# Reading a minibinder's interface with a NeuD-family acetyltransferase

The surface in question belongs to a sugar O-acyltransferase of the NeuD sialic acid O-acetyltransferase family, from Flavobacteriales. It is a patch of loops and strands beside a helix, mixing hydrophobic side chains, exposed backbone and charged groups. A 91-residue minibinder covers it, mainly with its second and third helices. Every structure and binding effect here comes from calculation, not experiment.

Target sequence: MRSLYIIGGGGFATEVLFVIERMSIIKKEWRNIYVIDDNIEKGKKVREYEIVGDVDYLLTLDDDIDVVVTINDTSIRKQIVNKILRNKKNVYFPNIIDTTSIIDEKYLQIGNGNIIMHFVVLSTNLILGDFNIFNSYTGVGHDTIMGDFNTFNPRVAISGNVVMKDLNNFGVNSTVLQNKKIGSDNQIWMNSSIVKNLKDGGKYFGVPAKKISL

Starting binder: DDDDDDDAEDIAEIMDLVNSKLSKLLGGSSSDDVKIELDGNGKPKIRSKNLTEEIEEKAFRAILLARNRVMSDPNSSPNERRLARLILSSS

Structure prediction before any mutation:
């Protein structure tokens, strides 16, 4: 049984630790749980869990460890994961899945390092990559395919047959029409409705969403 | 770090798996010479005479399915898992 290291000591990390506590009621999976933060002093606590160091300290550990990266920012989460992968072997990135979420496990293909919060619905025939964050009440429709490091803030609705790449950030209560193709590195602002295909690197706001230059 | 031959062997096995998934998605035909190879930067690139959106989507599916297979297989080594994540990242 390995120990778990939570990267990030902010508000979202507190929420992920709550999900982990709920999972532990059903099954204890980790020997110990610690927090890693690059900015908060060693010895402080997040809930009942001690901050034991920064990412550089994590890299000095000799044991096989589980790591969960609770950083919402897509590019920062990717940078931290890549730093760990370049400098440490024998690291695992478990998926964190709250017990209230509804998932068609028989027909799911999913990678590692994903965080699935409360009341998430992952419909059927999905192919999901690594390190995506599905915050509370997010739904993903049938036959959708997505890559890595996407962040879906609360109440995002992704319809069926969507194909999306990486590093997209969906603001609270945003939606995507069925059969859309979305590239990488897009920012969809809160409450926006995506009704057309998106290329890379755009920012979108409104109903229907329009590309903005801010 | 010191074992480039082991990495090359693992990379070849991973790429064989990717292309096996791609071949199945394309209907099993090898007559079109559609393959996924690593470019000079170690990133996946599609080699095809007539690249279409359908082929690009199937290649994306193949990459994800292969990587997910390596990650879920209890017999995969830590190095195989590390390499699959590093080379099969879509950007």
């Amino acid at each position: 049984m390995r120990s778990l290291y939570i990267i990030g000591g902010g508000g979202f990390a507190t929420e992920v630790l709550f999900v982990i506590e709920r999972m532990s009621i059903i099954k204890k999976e980790w020997r110990n749980i610690y927090v890693i933060d690059d900015n908060i002093e060693k010895g402080k606590k997040v809930r009942e869990y001690e901050i034991v160091g920064d990412v550089d300290y994590l890299l000095t550990l000799d044991d096989d460890i589980d790591v969960v990266v609770t950083i919402n920012d897509t590019s920062i989460r990717k940078q931290i994961v890549n730093k760990i992968l370049r400098n440490k072997k024998n690291v695992y990135f478990p998926n964190i899945i709250d017990t209230t979420s509804i998932i068609d496990e028989k027909y799911l293909q999913i990678g590692n390092g994903n965080i699935i919060m409360h009341f998430v619905v992952l419909s059927t025939n999905l192919i999901l990559g690594d390190f995506n964050i599905f915050n509370s009440y997010t739904g993903v429709g049938h036959d959708t395919i997505m890559g890595d490091f996407n962040t879906f803030n609360p109440r995002v609705a992704i319809s069926g047959n969507v194909v999306m790449k990486d590093l997209n950030n969906f603001g609270v209560n945003s939606t995507v029409l069925q059969n859309k193709k979305i590239g990488s590195d897009n920012q969809i602002w809160m409450n926006s409705s995506i009704v057309k295909n998106l290329k890379d690197g755009g920012k979108y706001f409104g109903v229907p969403a329009k590309k903005i230059s801010l | 770090d010191d074992d480039d031959d082991d990495d090359a062997e693992d990379i070849a096995e991973i790429m064989d798996l990717v292309n096996s998934k791609l071949s199945k998605l394309l209907g099993g035909s090898s007559s079109d010479d559609v393959k996924i190879e690593l470019d000079g930067n170690g990133k996946p690139k599609i080699r095809s005479k007539n690249l279409t959106e359908e082929i690009e989507e199937k290649a994306f599916r193949a990459i994800l399915l292969a990587r997910n297979r390596v990650m879920s297989d209890p017999n995969s080594s830590p190095n195989e898992r590390r390499l699959a994540r590093l080379i099969l990242s879509s950007s």

Mutations are always in the binder, and each mutant is compared with the parent, the best design so far.

## Along the second helix

Binder Pro44 has no steady contact, Glu53 pairs with target Lys181, and Asn68 touches target Ile110 while hydrogen-bonding to the backbone of Gly111 and Leu128. How would Pro44Ala + Glu53Asp + Asn68Gln change engagement?

Prediction: It strengthens engagement, and this mutant becomes the parent. Ala44 stays off the target and Asp53 keeps the salt bridge. Gln68 lies against target Ile110 and Gly111, retaining the Leu128 bond. Its longer reach may suit this backbone, though the credit cannot be divided.

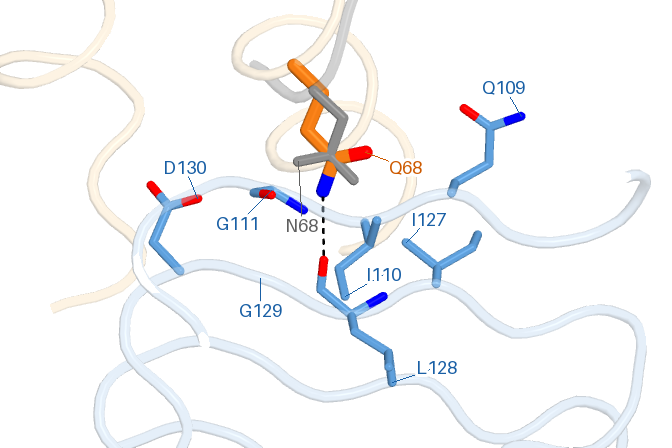
Asn68Gln near target Ile110, Gly111 and Leu128, with the old side chain gray, the new one orange and target residues blue. In every panel, a dashed line is a polar contact in that particular model; only those that persist from model to model count as bonds in the text.

Binder Asp53 pairs with target Lys181, Glu56 has no regular partner, and Leu64 rests on target Ile127 and Gly147. Could you assess whether Asp53Asn + Glu56Asp + Leu64Tyr makes a better or worse binder?

Prediction: A far worse binder, with no dependable placement on the target. Losing the charge at 53 or forcing a ring into leucine's space could be responsible.

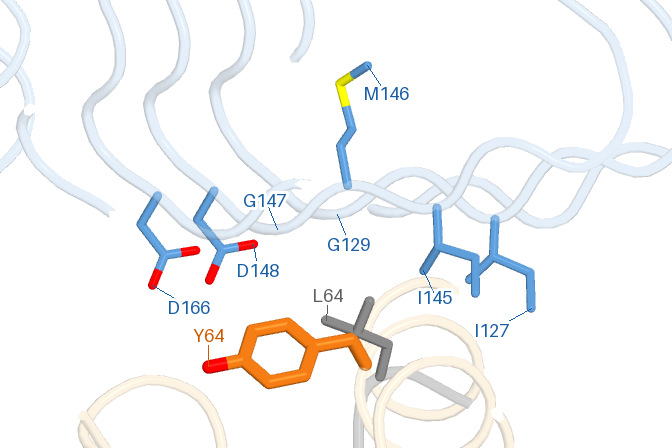
Leu64Tyr, overlaid on the parent's pose, near target Ile127, Ile145 and Gly147.

Binder Glu57 leans on target Ile145 and Val163, while Arg67 forms salt bridges with target Asp130 and Asp148. Verdict on Glu57Arg + Arg67Gln?

Prediction: Strongly detrimental, and the binding arrangement becomes uncertain. Glutamine cannot offset the aspartates' charge, and arginine at 57 may be unwelcome near target Lys181.

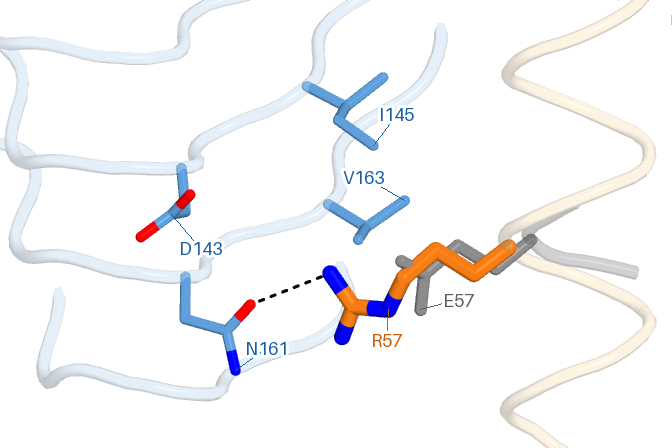
Glu57Arg beside target Ile145 and Val163.

## The hydrophobic patches and their charged neighbours

Binder Phe60 spreads over target Ile145 to Gly147 and Val163 to Lys165. Binder Arg85 touches target Leu85, hydrogen-bonds to Asn112 and pairs with Asp130. Does Phe60Leu + Arg85Leu retain, exceed or fall short of the parent's binding?

Prediction: It exceeds it, and becomes the parent. Leu60 keeps only target Ile145, while the binder's new Leu85 nestles against target Leu85 and Phe93. Binder Glu56 gains a salt bridge to target Lys181, and binder Arg82 bonds to the backbone of target Leu85. Matching a hydrophobic patch may outweigh the lost contacts, though neither mutation is tested alone.

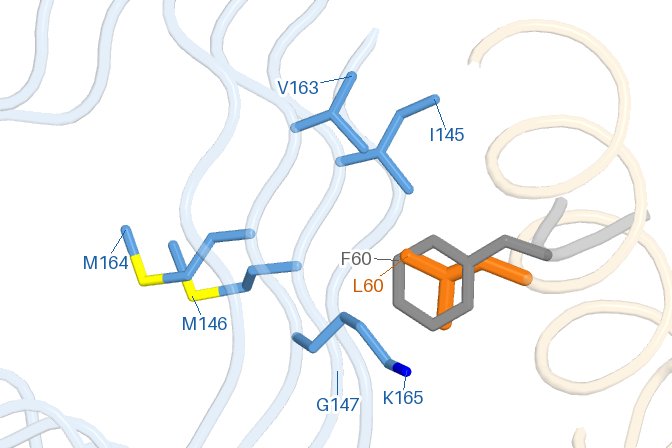
Phe60Leu among target Ile145, Gly147, Val163 and Lys165.

Binder Asp1 has no steady contact, and Arg67 bridges target Asp130 and Asp148. Is Asp1Ser + Arg67Lys an upgrade?

Prediction: No, more of a sidegrade, so the parent stays. Ser1 finds no partner and Lys67 keeps both salt bridges, suggesting that either positive side chain serves.

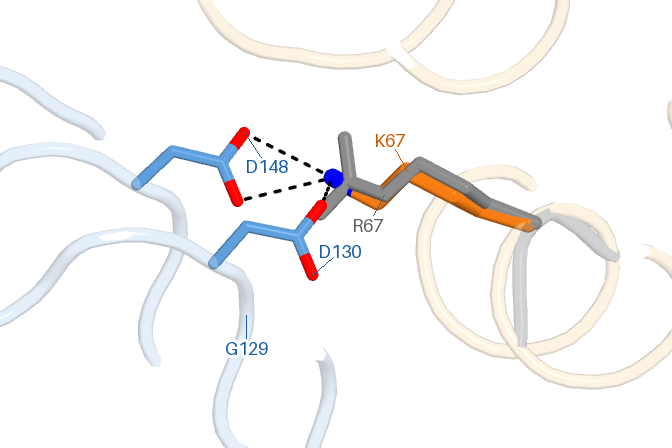
Arg67Lys with target Asp130 and Asp148.

Binder Glu57 lies against target Ile145 and Val163, and Leu64 against target Ile127 and Gly147. How would Glu57Asp + Leu64Met change engagement?

Prediction: It weakens engagement greatly. Asp57 trades its packing for a salt bridge to target Lys181. Met64 spreads onto target Leu128, Ile145 and Met146, but binder Leu60 and Leu65 lose target Ile145 and Ile127, respectively. One residue's wider reach may come at its neighbours' expense.

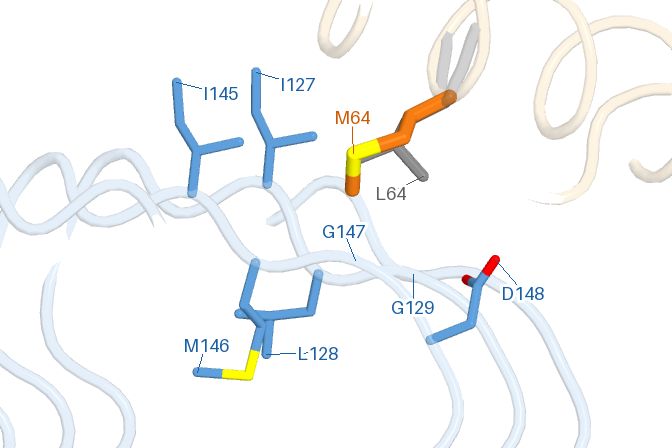
Leu64Met near target Ile127, Leu128, Ile145 and Met146.

Alongside Glu57 on target Ile145 and Val163, binder Pro78 touches target Lys89, and binder Leu86 touches target Leu85. Would you judge Glu57Trp + Pro78Tyr + Leu86Ser a better or worse binder?

Prediction: A much worse binder. Trp57 leaves target Ile145 to cover Val163 through Lys165 and Lys181, and binder Asp53 and Glu56 lose their bridges to Lys181. Tyr78 still meets target Lys89, but Ser86 loses contact. Crowding at 57 and lost packing at 86 are both plausible causes.

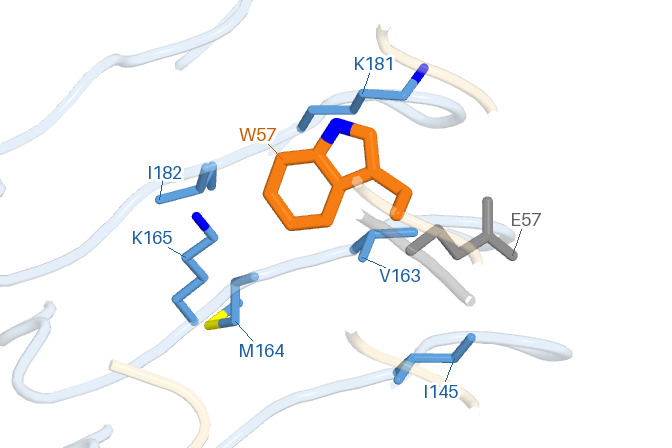
Glu57Trp near target Val163, Lys165 and Lys181.

## Around the centre and the rim

Binder Arg69 has no lasting contact, and Met71 rests against target Asn112. Verdict on Arg69Glu + Met71Gln?

Prediction: Neutral. Glu69 stays clear of the target and Gln71 only grazes target Asn112, so that contact seems to contribute little.

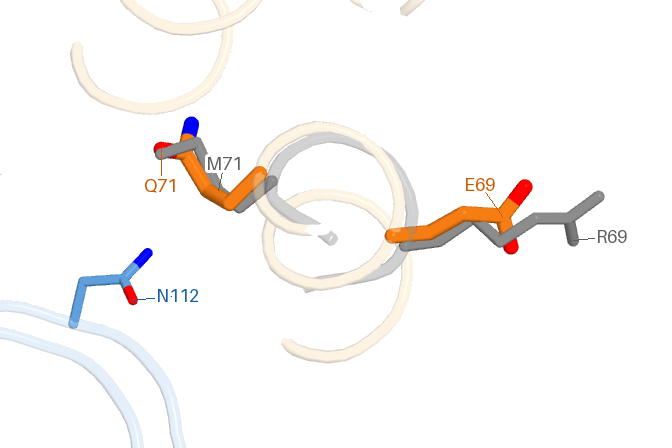
Met71Gln and Arg69Glu, with target Asn112.

Binder Leu64 sits on target Ile127 and Gly147. Binder Arg82 and Leu86 both touch target Leu85, with Arg82 also bonding to its backbone and reaching Lys89. Does Leu64Arg + Arg82Val + Leu86Ser retain, exceed or fall short of the parent's binding?

Prediction: It falls far short, without a reliable docking arrangement. A charge enters a hydrophobic site, valine cannot supply arginine's hydrogen bond, and serine offers little nonpolar surface. Any of these could hurt.

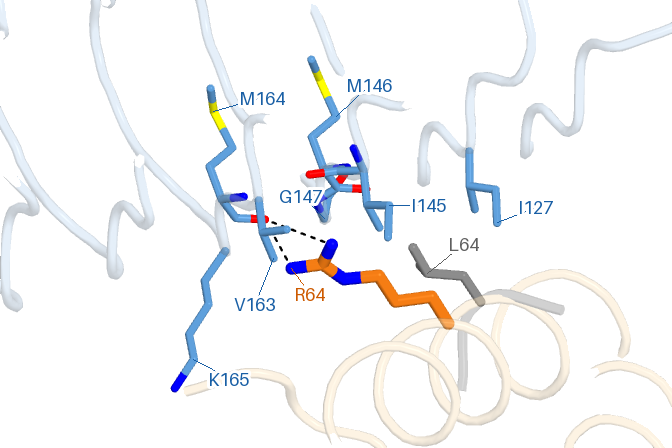
Leu64Arg near target Ile127, Ile145 and Gly147.

Binder Arg61 lies across target Ile127 and Ile145, and Arg67 pairs with target Asp130 and Asp148. Is Arg61Gln + Arg67Lys an upgrade?

Prediction: No, a sidegrade. Both replacements preserve those contacts. Position 61 probably works through its carbon chain, which glutamine also supplies.

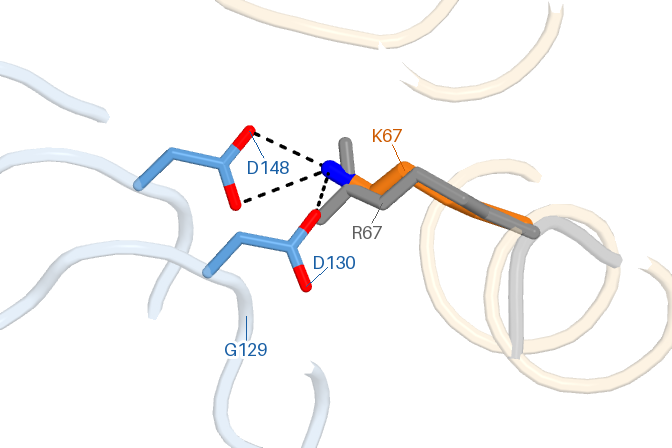
Arg67Lys beside target Gly129, Asp130 and Asp148.

Binder Asp4 and Glu13, in the first helix, have no steady contacts, while Met71 touches target Asn112. How would Asp4Glu + Glu13Lys + Met71Gln change engagement?

Prediction: It leaves engagement about the same. Gln71 meets target Asn112, and the others remain off the interface, where even a charge reversal appears harmless.

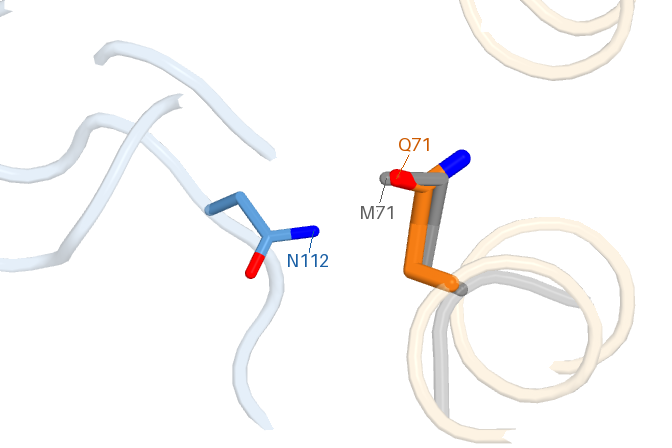
Met71Gln next to target Asn112.

Neither binder Arg47 nor Ser72 holds on to the target. Can you assess whether Arg47Lys + Ser72Ala makes a better or worse binder?

Prediction: Neither; it stays comparable. These mild mutations create no contacts, which probably explains the indifference.

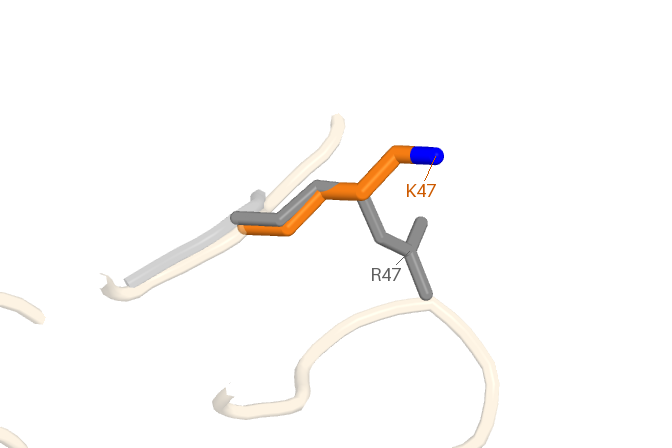
Arg47Lys, with no target residue near enough to draw.

Binder Ile36 has no target partner, and Arg61 covers target Ile127 and Ile145. Verdict on Ile36Phe + Arg61Gln?

Prediction: Neutral. Phe36 makes no contact and Gln61 keeps both isoleucines. Binder Glu57 takes over target Lys181 from Asp53 and Glu56, hinting that these acids can substitute for one another.

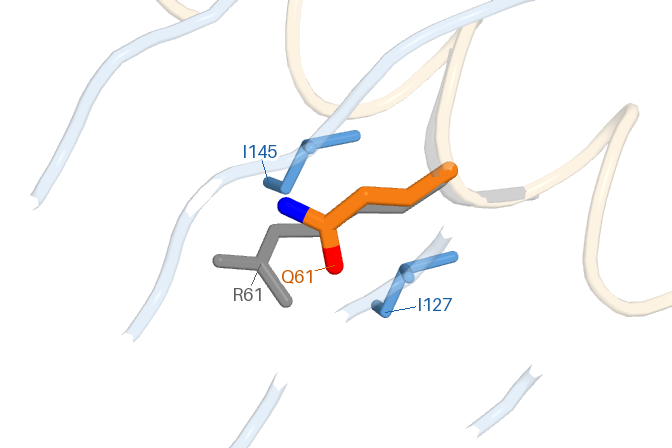
Arg61Gln against target Ile127 and Ile145.

Near Arg61 and its target partners Ile127 and Ile145, binder Ile63 makes no steady contact. Does Arg61Gln + Ile63Leu retain, exceed or fall short of the parent's binding?

Prediction: It retains it. Gln61 again reaches both isoleucines and Leu63 stays off the target, so the interface seems undisturbed.

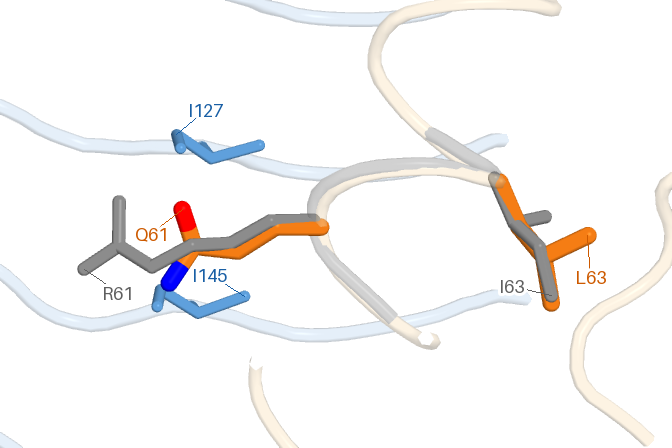
Arg61Gln and Ile63Leu, with target Ile127 and Ile145.

## The polar contacts and nearby packing

Binder Leu60 touches target Ile145, and Arg82 holds target Leu85 and Lys89. The binder's terminal Ser91 hydrogen-bonds to target Lys78 and Asp166. Is Leu60Tyr + Arg82Ile + Ser91Ile an upgrade?

Prediction: No, a steep downgrade. Tyr60 abandons target Ile145 and hydrogen-bonds to Asp166 and the Gly147 backbone. Ile82 still touches target Leu85 but loses the backbone bond, while Ile91 exchanges its hydrogen bonds for packing against target Phe149, Asp166 and Leu167. The bridges to target Lys181 also vanish. The new contacts apparently cannot repay these losses.

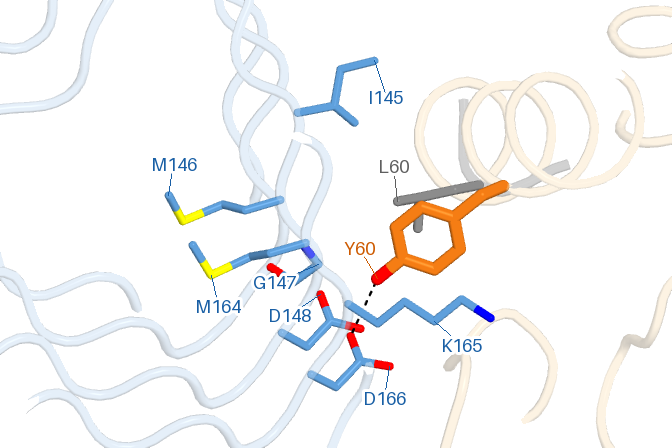
Leu60Tyr near target Gly147, Lys165 and Asp166.

Binder Lys43 sits near the like-charged target Arg86, Glu56 pairs with target Lys181, and Arg67 with target Asp130 and Asp148. How would Lys43Gln + Glu56Tyr + Arg67Asn change engagement?

Prediction: It weakens engagement sharply. Gln43 brushes target Arg86, Tyr56 settles on target Val163 and Lys165, and Asn67 scarcely reaches target Asp130. The lost salt bridges likely outweigh any relief from repulsion, consistent with the earlier Arg67Gln mutant.

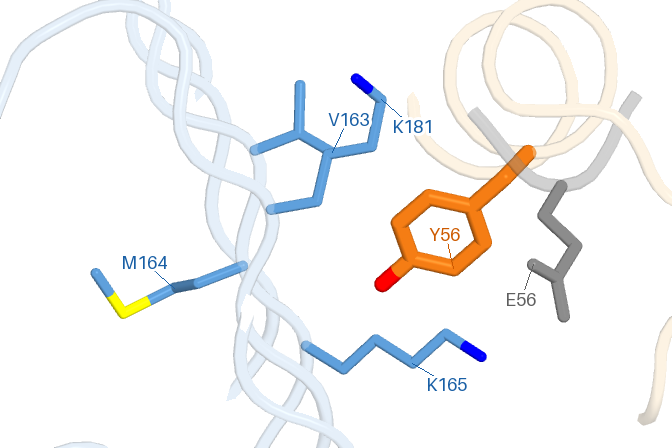
Glu56Tyr near target Val163, Lys165 and Lys181.

Binder Gln68 touches target Ile110 and Gly111 and bonds to the Leu128 backbone, while binder Leu86 rests on target Leu85. Would you call Gln68Leu + Leu86Lys a better or worse binder?

Prediction: A worse binder. Leu68 touches only target Gln109, and its side chain cannot hydrogen-bond. Lys86 loses contact, binder Arg82 releases target Leu85, and binder Leu85 releases target Phe93. Both regions probably loosen.

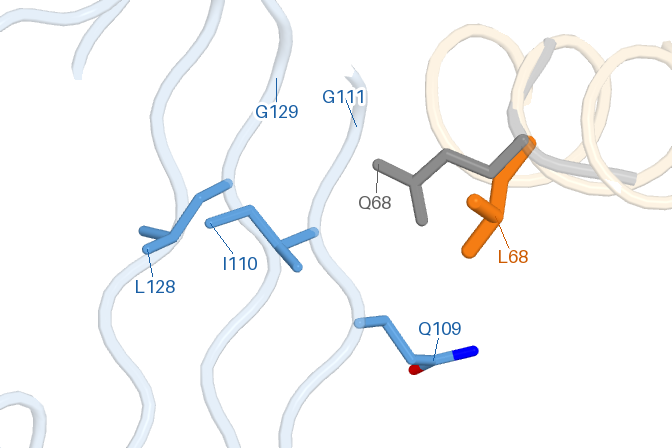
Gln68Leu near target Gln109, Ile110, Gly111 and Leu128.

Binder Leu25 has no regular target contact, while Arg61 spans target Ile127 and Ile145. Verdict on Leu25Ala + Arg61Gln?

Prediction: Neutral. Ala25 stays off the target and Gln61 keeps only Ile127, suggesting that its contact with Ile145 is dispensable.

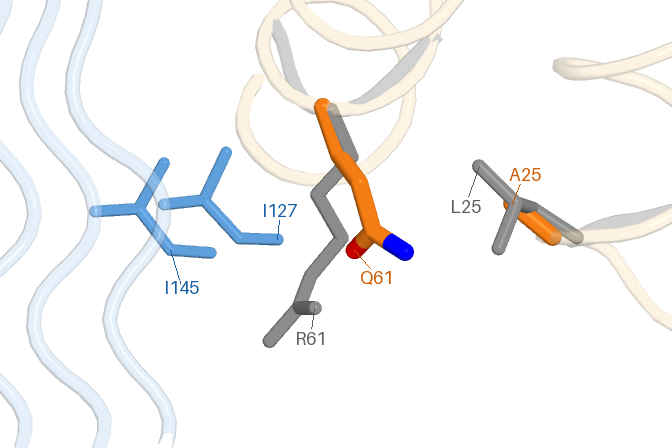
Arg61Gln and Leu25Ala, with target Ile127 and Ile145.

## What this surface wants

The best design carries Pro44Ala + Glu53Asp + Phe60Leu + Asn68Gln + Arg85Leu. It is predicted to bind better than the start, with a confidently modelled interface.

Final binder: DDDDDDDAEDIAEIMDLVNSKLSKLLGGSSSDDVKIELDGNGKAKIRSKNLTDEIEEKALRAILLARQRVMSDPNSSPNERRLALLILSSS

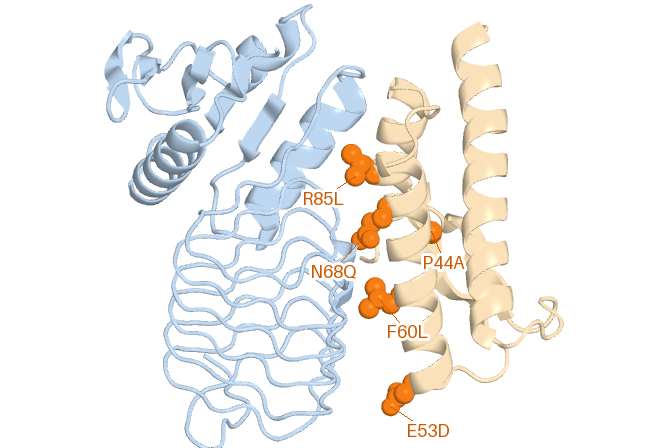
The final complex, with the target pale blue, the binder pale orange and side chains that differ from the start as orange spheres.

Because the mutations come in groups, preferences at single positions remain inferences. The predictions favor leucines at binder positions 60 and 64 against target Ile145 and Ile127, and at 85 and 86 against target Leu85 and neighbouring Phe93. They favor arginine or lysine at 67 for target Asp130 and Asp148, glutamine at 68 for the target's Leu128 backbone, and acidic side chains near target Lys181. Binder Glu57, Arg82 and Ser91 appear worth keeping, while 61 and 71 accept glutamine.

The predictions disfavor an uncharged residue at 67, a small or charged polar residue at 86, tyrosine at 60, and every replacement tried at 57, 64 and 82. On this surface, they reward side chains that fit without displacing their neighbours' contacts.